Client: I want to learn what makes one nanobody a better predicted binder than another for coiled-coil-helix-coiled-coil-helix domain-containing protein 7, from the fish Denticeps clupeoides. The target sequence may be only one domain of it.
Target: MMSAGATKVRNQDANPCIDESDASQKCLDRNSYDKAMCSAFFQRYKACRKYWHGVMIQRRRDGVTPDMPTAAEREQILTALGGKPY
Starting nanobody: QVQLQESGGGLVQAGGSLRLSCAASGSTFSTYAMGWYRQAPGKQRELVAVIYREYINYADSVKGRFTISRDNAKNTVYLQMDSLRPEDTAVYYCNALRIPTLSGNYWGQGTQVTVSS

Modelled complex:
């Protein structure tokens, strides 16, 4: 049975940076797609991508499946780090 | 299995400095988040600082005063504590958590830091 979460999430378990992507898009929408005005959001999105890619690579080396941490696992990791490192 | 041993605690005057060390044995550090937590009597244990790869985070109450660092060759993590205040008085614990898997959560026995006014 497909859950509403699976339909809604735009692949939340596979895409760790949905919130950062959405924040960047919201900034662009509010600022007539002026990327310079949204630089901080773009940098945060890029840092988010870099961070979770690094975690994924290490999980792959360790033979952990799935190699991208699920949304629940990522929340636990961020809590252990005292918040987003991006 | 990782074993952690803190050192460097003690009694210090307000405004002074201490450097805590946490030596780890039995594992490589590169996949672990190494953290310092503290617990004052009657309070919950709270995160002070954490380091994982190039990423560092601090509790707001210690930003600009405390510095976490690590020496992977010595399997040791440090907490340099400057501008100490009486409210920093607590038992300080070293923690290691293997980030990719959230496994291997290890704690040291703690070291007492007492800051007198």
């Amino acid at each position: 049975m497909m859950s509403a979460g699976a339909t809604k999430v735009r692949n939340q378990d596979a895409n760790p940076c949905i919130d950062e992507s959405d924040a960047s898009q919201k900034c662009l929408d509010r600022n007539s797609y002026d990327k310079a005005m949204c630089s901080a959001f773009f940098q945060r999105y890029k840092a988010c991508r870099k961070y979770w890619h690094g975690v994924m690579i290490q999980r792959r080396r360790d033979g952990v499946t799935p190699d991208m941490p699920t949304a629940a696992e990522r929340e636990q990791i961020l809590t252990a780090l005292g918040g987003k490192p991006y | 299995q990782v074993q952690l041993q803190e050192s460097g605690g003690g009694l210090v005057q307000a405004g002074g400095s201490l450097r805590l060390s946490c030596a780890a044995s039995g594992s490589t550090f590169s996949t672990y988040a190494m953290g310092w937590y503290r617990q004052a009597p009657g309070k919950q244990r709270e995160l002070v600082a954490v380091i994982y790869r190039e990423y560092i985070n601090y509790a707001d109450s210690v930003k600009g005063r405390f510095t976490i660092s690590r020496d992977n060759a010595k399997n040791t993590v440090y907490l340099q504590m400057d501008s100490l205040r009486p409210e920093d008085t607590a038992v300080y614990y070293c923690n290691a958590l293997r980030i990719p898997t959230l496994s291997g959560n290890y704690w040291g026995q703690g070291t007492q830091v007492t800051v007198s006014s």
How does this design sit?

Consultant: It is modelled against two helical stretches of the target and the tail after them. CDR2 covers one side: V50 and Y52 touch the target's L81, Y52 and Y55 touch its Y51, Y55 also meets its P85, and the N57 side chain hydrogen-bonds to the backbone of its L81 and G82. CDR3 covers the other: R98 forms a salt bridge with the target's D62, I99 and L102 lie along its I77, and P100 sits on its Q58. From CDR1, T31 also rests on Q58. No affinity has been measured here; structures and outcomes alike are computed. Binder numbers simply count along the chain.

Client: Start in CDR3, with L102→T. What does the leucine do, and how does the mutant fare?

Consultant: L102 lies against the target's Q76 and I77. The mutant comes out behind in the prediction, so the template stays. T102 only grazes Q76. Threonine is probably too small and too polar to replace leucine beside an isoleucine.

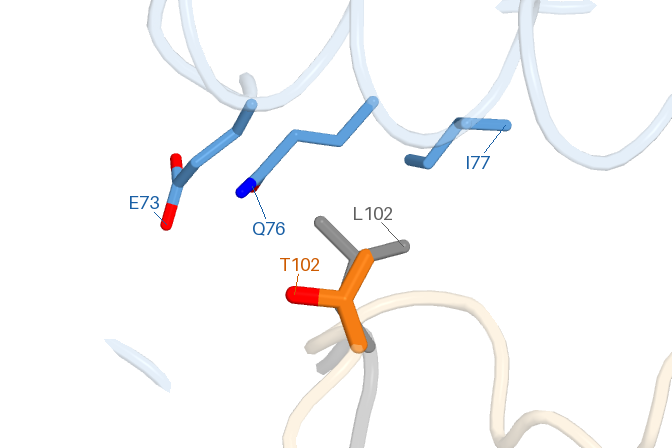
L102→T beside the target's E73, Q76 and I77, with the old side chain gray, the new one orange and the target's residues blue. In every panel, a dashed line is a polar contact in that particular model; a bond that most other predictions lack is treated as absent in the text.

Client: And E54→Y, in CDR2?

Consultant: E54 has only a light contact with the target's K50. By the score the mutant is level with the template, which is kept. Y54 finds no steady contact of its own. Around it, the binder's Y55 leaves the target's Y51 for L81, where it packs and hydrogen-bonds to the backbone; T101 gains contact with D62, and T31 loses Q58. These gains and losses may roughly cancel.

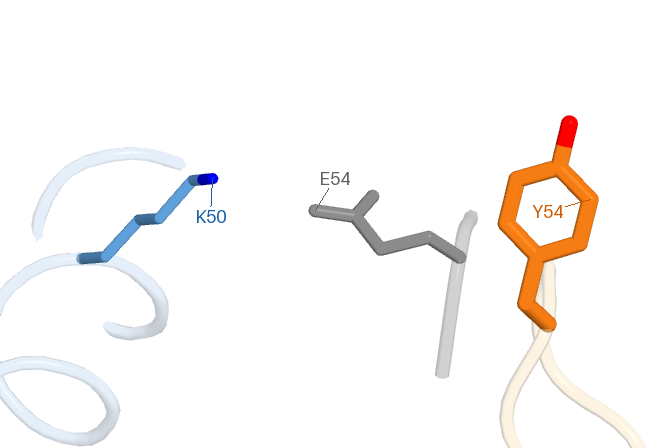
E54→Y beside the target's K50.

Client: Now a double mutant, Y55→H with L102→T. What is at stake?

Consultant: Y55 rests on the target's Y51 and P85, L102 on its Q76 and I77. Predicted affinity is about the same, and the template stays. The whole modelled pose shifts, so contacts cannot be compared one for one. H55 packs on the target's L81 and hydrogen-bonds to its backbone, while T102 hydrogen-bonds to R59 and E73 and still touches I77. The new polar contacts may offset the lost leucine, but the pair does not show which mutation does what.

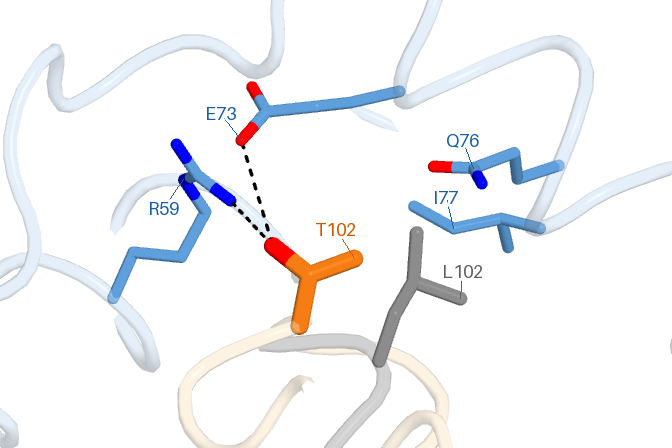
L102→T from the double mutant, beside the target's R59, E73, Q76 and I77.

Client: What about A33→K in CDR1 together with R53→N in CDR2?

Consultant: Both old residues sit at the margin: A33 grazes the target's L81, and R53 brushes its Y51, G54 and V55. The mutant neither outperforms nor underperforms in silico, so the template is unchanged. K33 grazes A80 and L81, and N53 holds nothing steadily. Y55 moves from the target's Y51 to L81, Y52 also leaves Y51, and T31 leaves Q58. Since neither old side chain has a firm contact here, replacing them probably costs little.

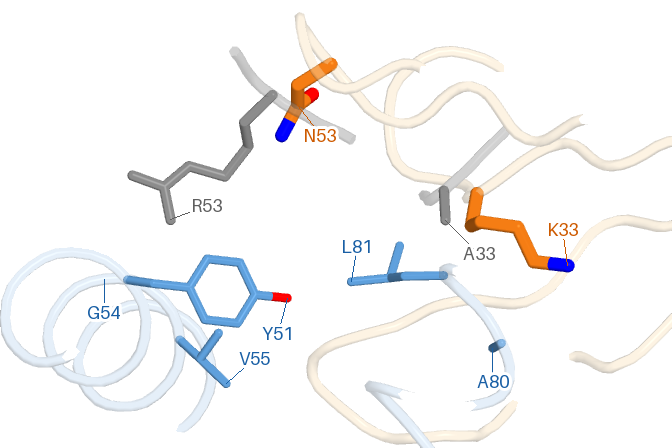
A33→K and R53→N beside the target's Y51, G54, V55, A80 and L81.

Client: Next, two tyrosines in CDR3: R98→Y and L102→Y.

Consultant: R98 holds the target's D62 by a salt bridge, and L102 packs against Q76 and I77. This mutant comes out ahead in the prediction and becomes the new template. Y98 packs on D62 and hydrogen-bonds to both D62 and Q58; Y102 keeps the contacts with Q76 and I77. Elsewhere, E54 now forms a salt bridge with the target's K50, while T31 lets go of Q58. A tyrosine at 98 can both pack and hydrogen-bond, which may help, but the two mutations arrive together and neither can be given the credit.

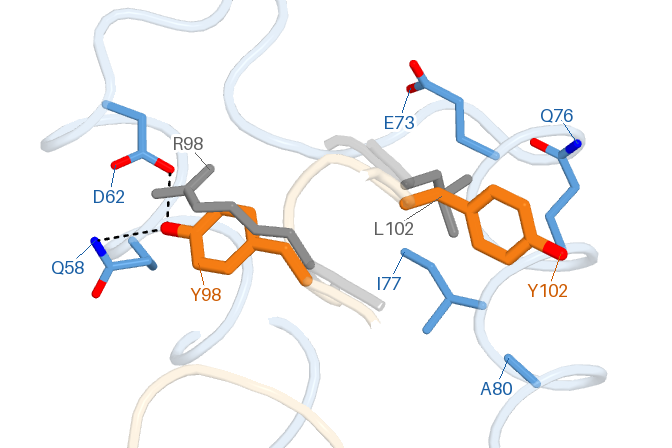
R98→Y and L102→Y beside the target's Q58, D62, E73, Q76, I77 and A80.

Client: On that template, I99→T with T101→S?

Consultant: I99 packs against the target's I77 and L81, whereas T101 merely brushes R59, D62 and V64. The mutant is far inferior by the score, and the template stands. T99 has only faint contacts with Y51, I77 and L81, and S101 only faint ones with R59 and V64. The likeliest loss is the greasy bulk at 99, though the pair does not isolate it.

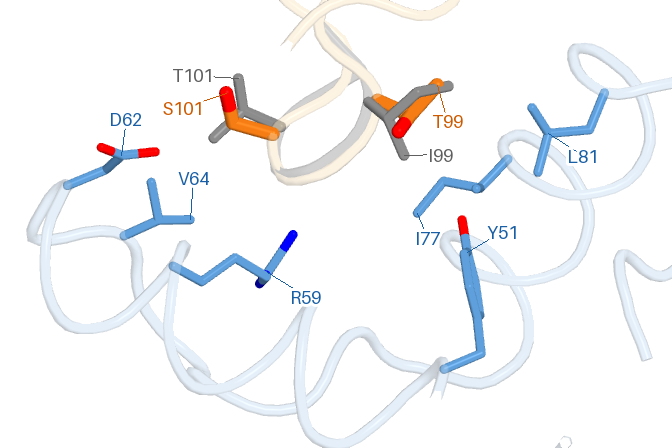
I99→T and T101→S beside the target's Y51, R59, D62, V64, I77 and L81.

Client: Then Y55→Q, on its own?

Consultant: In this template Y55 rests on the target's P85. Predicted affinity is lower for the mutant, so nothing is carried forward. Q55 still touches P85, but the neighboring salt bridge between E54 and the target's K50 disappears. A polar, non-aromatic chain is probably a poorer partner for proline than a ring.

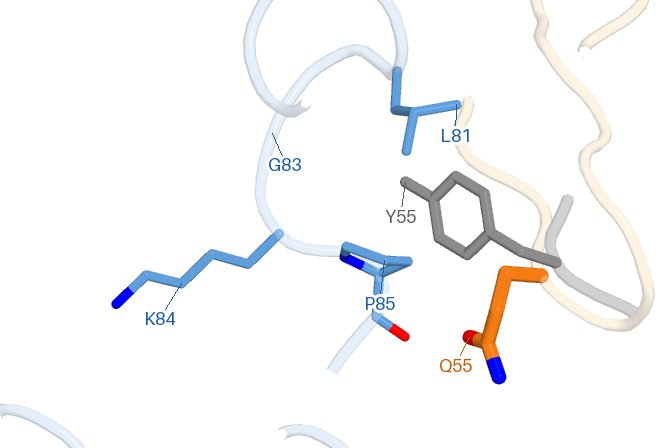
Y55→Q beside the target's L81, G83, K84 and P85.

Client: What if position 98 goes back to its starting residue, Y98→R, with P100→Y alongside?

Consultant: Y98 packs on the target's D62 and hydrogen-bonds to D62 and Q58. P100 sits on Q58, and its backbone hydrogen-bonds to R59. The double mutant underperforms heavily in silico, and the template remains. Yet R98 regains its salt bridge with D62, and Y100 packs on Q58, R59 and D62, hydrogen-bonds to D62 and keeps the backbone bond to R59. Contacts this rich do not explain the fall.

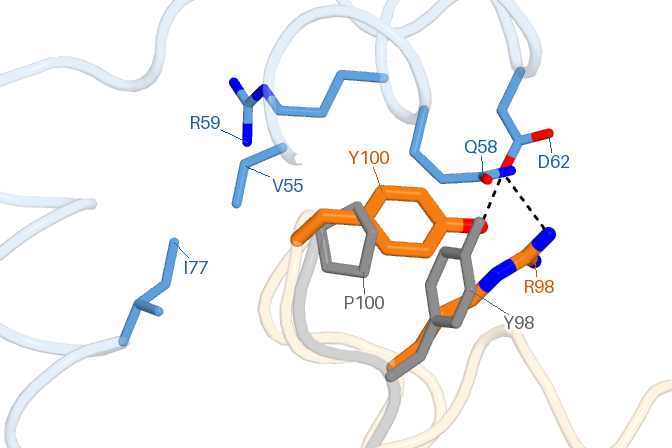
Y98→R and P100→Y beside the target's V55, Q58, R59, D62 and I77.

Client: And L97→V with P100→D?

Consultant: L97 only skims the target's A80; P100 has the Q58 contact and the backbone bond to R59. The mutant falls far behind in the prediction, leaving the template as it was. The model cannot place either new residue with confidence, so there are no contacts from which to read a cause.

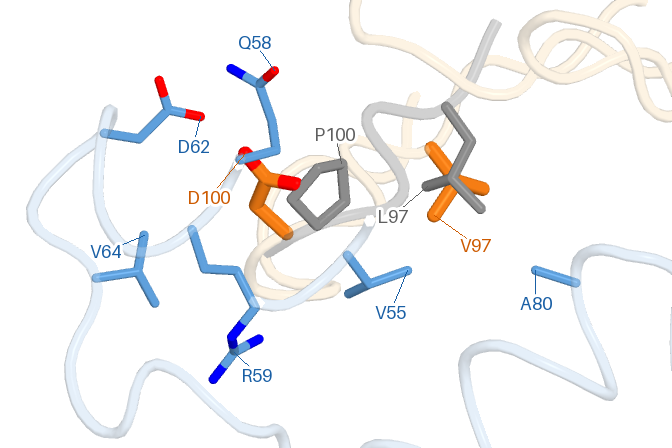
L97→V and P100→D beside the target's V55, Q58, R59, D62, V64 and A80.

Client: Back to CDR2. Y55→F removes just a hydroxyl. Does that matter?

Consultant: The tyrosine's one firm contact in the template is the target's P85. The phenylalanine mutant is superior by the score and becomes the template. F55 now packs on K50 and Y51 as well as P85. Nearby, the R53 side chain hydrogen-bonds to the backbone of the target's K50 and Y51, and Y52 exchanges L81 for V55. Without its polar hydroxyl, the ring is probably better suited to this largely greasy contact. As a single mutation, it accounts for the whole predicted gain.

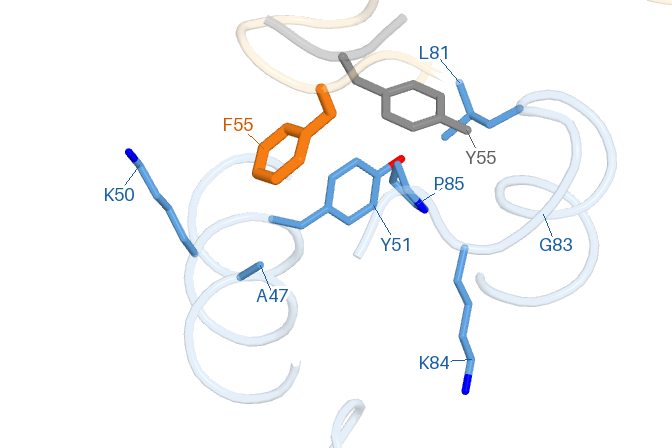
Y55→F beside the target's A47, K50, Y51, L81, G83, K84 and P85.

Client: Its neighbors next: Y52→F and R53→G.

Consultant: Y52 packs on the target's Y51 and V55. R53 lies on G54, with its side chain hydrogen-bonded to the backbone of K50 and Y51. Predicted affinity is much lower, and the template stays. F52 keeps Y51, but G53 has no steady contact. F55 abandons the target's K50 and Y51 for L81, E54 loses its salt bridge with K50, and T101 picks up V64. Glycine has no side chain to replace the arginine's bonds, a plausible cause, though Y52→F may contribute.

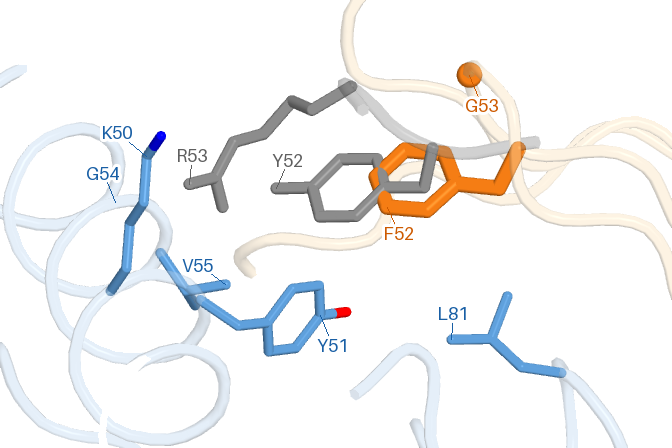
Y52→F and R53→G beside the target's K50, Y51, G54, V55 and L81.

Client: Would another greasy residue do at 55? Say F55→M.

Consultant: F55 packs on the target's K50, Y51 and P85. The methionine mutant comes out far behind in the prediction, so F55 stays. M55 touches L81 and P85 only. R53 loses both hydrogen bonds to the target's backbone, Y52 swaps V55 for L81, and N57 gains contact with G82. Greasiness alone seems insufficient here; an aromatic ring appears to matter.

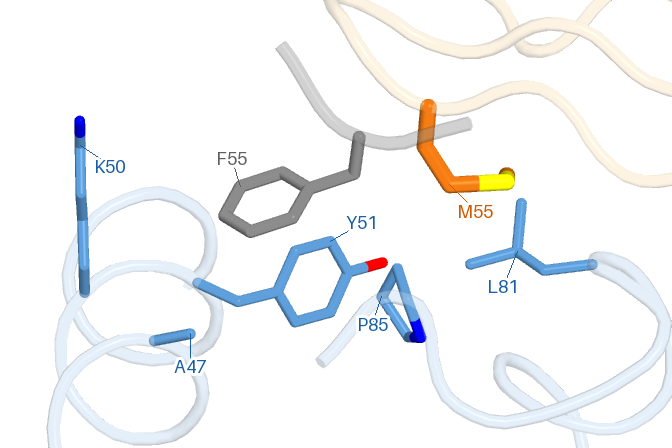
F55→M beside the target's A47, K50, Y51, L81 and P85.

Client: N57→Y, at the end of CDR2?

Consultant: The N57 side chain hydrogen-bonds to the backbone of the target's L81 and G83, and it also rests on P85. The mutant underperforms in silico, and the template is retained. Y57 packs on G82 and makes none of those hydrogen bonds. R53 also loses its bonds to the backbone of K50 and Y51, and Y52 trades V55 for L81. Tyrosine is probably too bulky for a spot that suits a small polar side chain.

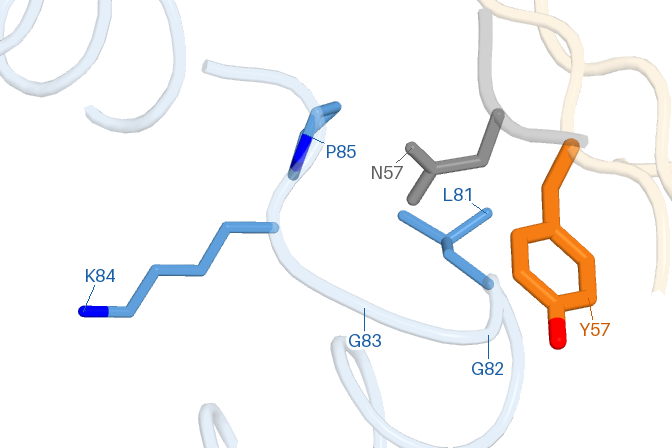
N57→Y beside the target's L81, G82, G83, K84 and P85.

Client: Now F55→I together with P100→L.

Consultant: F55 covers the target's K50, Y51 and P85, while P100 has Q58 and its backbone bond to R59. By the score this mutant is far inferior, and it is dropped. Neither new side chain has a dependable modelled position, so the contacts do not explain the result. Losing the ring at 55 may contribute, but the pair leaves that open.

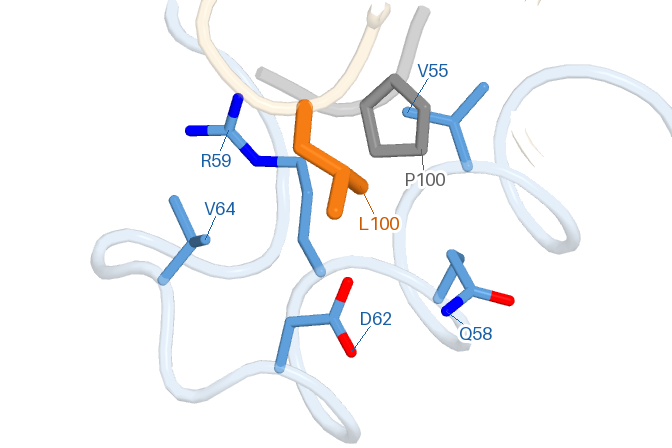
P100→L from the double mutant, beside the target's V55, Q58, R59, D62 and V64.

Client: Next, Y52→Q with Y102→L, which restores the starting leucine.

Consultant: Y52 packs on the target's Y51 and V55; Y102 lies along Q76, I77 and A80. The mutant outperforms the template in silico and replaces it. Q52 both packs on and hydrogen-bonds to the target's Y51. L102 keeps Q76 and I77 but gives up A80. P100 gains contact with R59, and Y98 loses its bond to Q58. Glutamine's ability to hydrogen-bond with a tyrosine may help, but the two mutations are not separated.

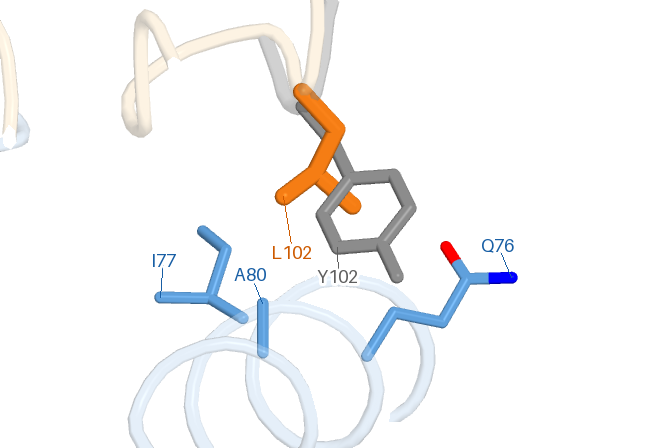
Y102→L from the double mutant, beside the target's Q76, I77 and A80.

Client: And R53→Q with Y98→H?

Consultant: R53 lies on the target's G54 and hydrogen-bonds to the backbone of K50 and Y51. Y98 packs on and hydrogen-bonds to D62. Predicted affinity drops a long way, so the template holds. Q53 merely brushes K50, Y51, G54, V55 and Q58, and H98 barely reaches D62. T31 gains Q58, and I99 trades L81 for V55. Both replacements are smaller than the originals and probably lose their grip for that reason; their shares cannot be told apart.

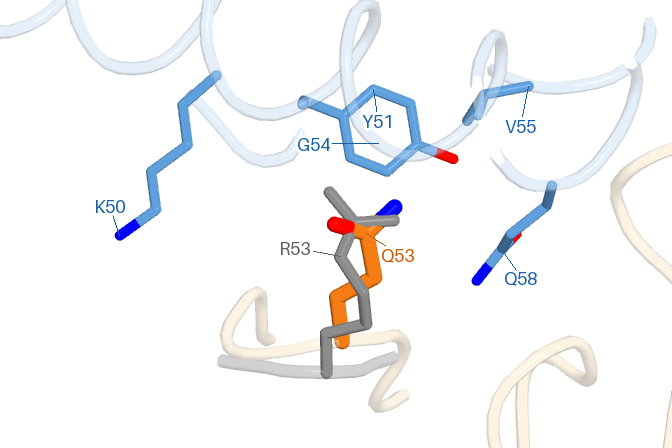
R53→Q beside the target's K50, Y51, G54, V55 and Q58.

Client: Then E54→Q with I99→V?

Consultant: E54 packs on the target's K50 and forms a salt bridge with it; I99 covers I77 and L81. The mutant comes out behind in the prediction, and the template is kept. Q54 only grazes K50, and V99 keeps I77 alone. Y98 regains Q58, but R53 loses G54 and the bond to Y51's backbone, and N57 loses the one to G83. Glutamine has no charge to pair with lysine, and valine is smaller than isoleucine; either could be responsible.

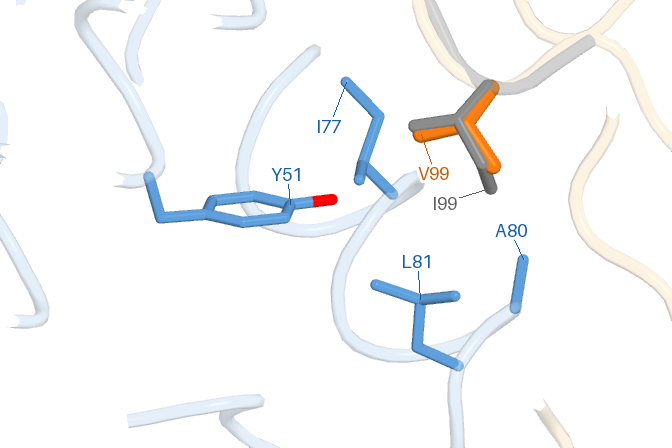
I99→V beside the target's Y51, I77, A80 and L81.

Client: What about N57→R with L102→P?

Consultant: N57 hydrogen-bonds to the backbone of the target's L81 and G83 and touches P85; L102 packs on Q76 and I77. The mutant is inferior by the score, so the template stands. R57 is still well connected, packing on G82 and G83 and hydrogen-bonding to the backbone of L81 and G82, so its own contacts do not explain the loss. P102 keeps only I77. T31, L97 and T101 gain Q58, A80 and V64, while V50 loses L81 and Y98 no longer packs on D62. Less cover at 102 may contribute.

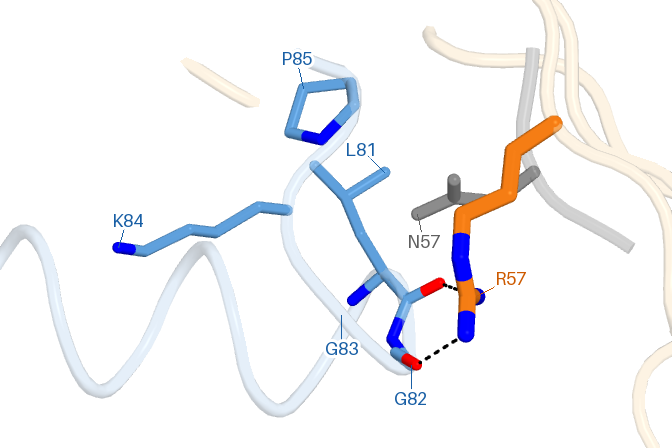
N57→R beside the target's L81, G82, G83, K84 and P85.

Client: Which design is best overall?

Consultant: The template from Y52→Q with Y102→L. It differs from the start by Y52→Q, Y55→F and R98→Y, and its predicted affinity is far higher.
Best design: QVQLQESGGGLVQAGGSLRLSCAASGSTFSTYAMGWYRQAPGKQRELVAVIQREFINYADSVKGRFTISRDNAKNTVYLQMDSLRPEDTAVYYCNALYIPTLSGNYWGQGTQVTVSS

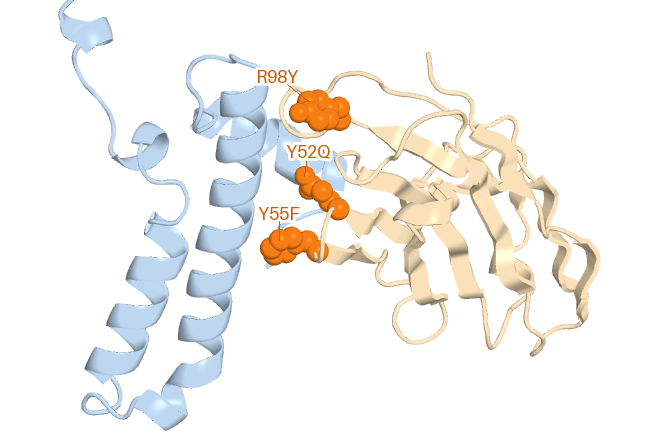
The whole final complex, with the target pale blue, the binder pale orange and the side chains that differ from the start as orange spheres.

Client: So what does this target want from a binder?

Consultant: The predictions favor an aromatic, greasy residue at 55, against the target's K50, Y51 and P85. Phenylalanine beats tyrosine there, and glutamine and methionine each fall behind on their own. Around it, they favor N57 for the backbone near L81 and G83, with tyrosine a poor substitute. Arginine at 53 looks valuable once it reaches the backbone of K50 and Y51, and so does a negative charge at 54 facing K50, though the losses there come from double mutants. Q52 suits the target's Y51, with the same caution.

In CDR3, they favor a greasy residue at 102 against Q76 and I77. Leucine serves well, and threonine alone costs predicted affinity. I99 seems to need its full greasy bulk against I77 and L81, Y98 looks well matched to D62, and P100 is best left alone, but only paired mutations speak to these three. What to avoid is trimming greasy side chains, giving up the ring at 55, or judging by contacts alone: Y98→R with P100→Y shows that a well-connected model can still score far worse.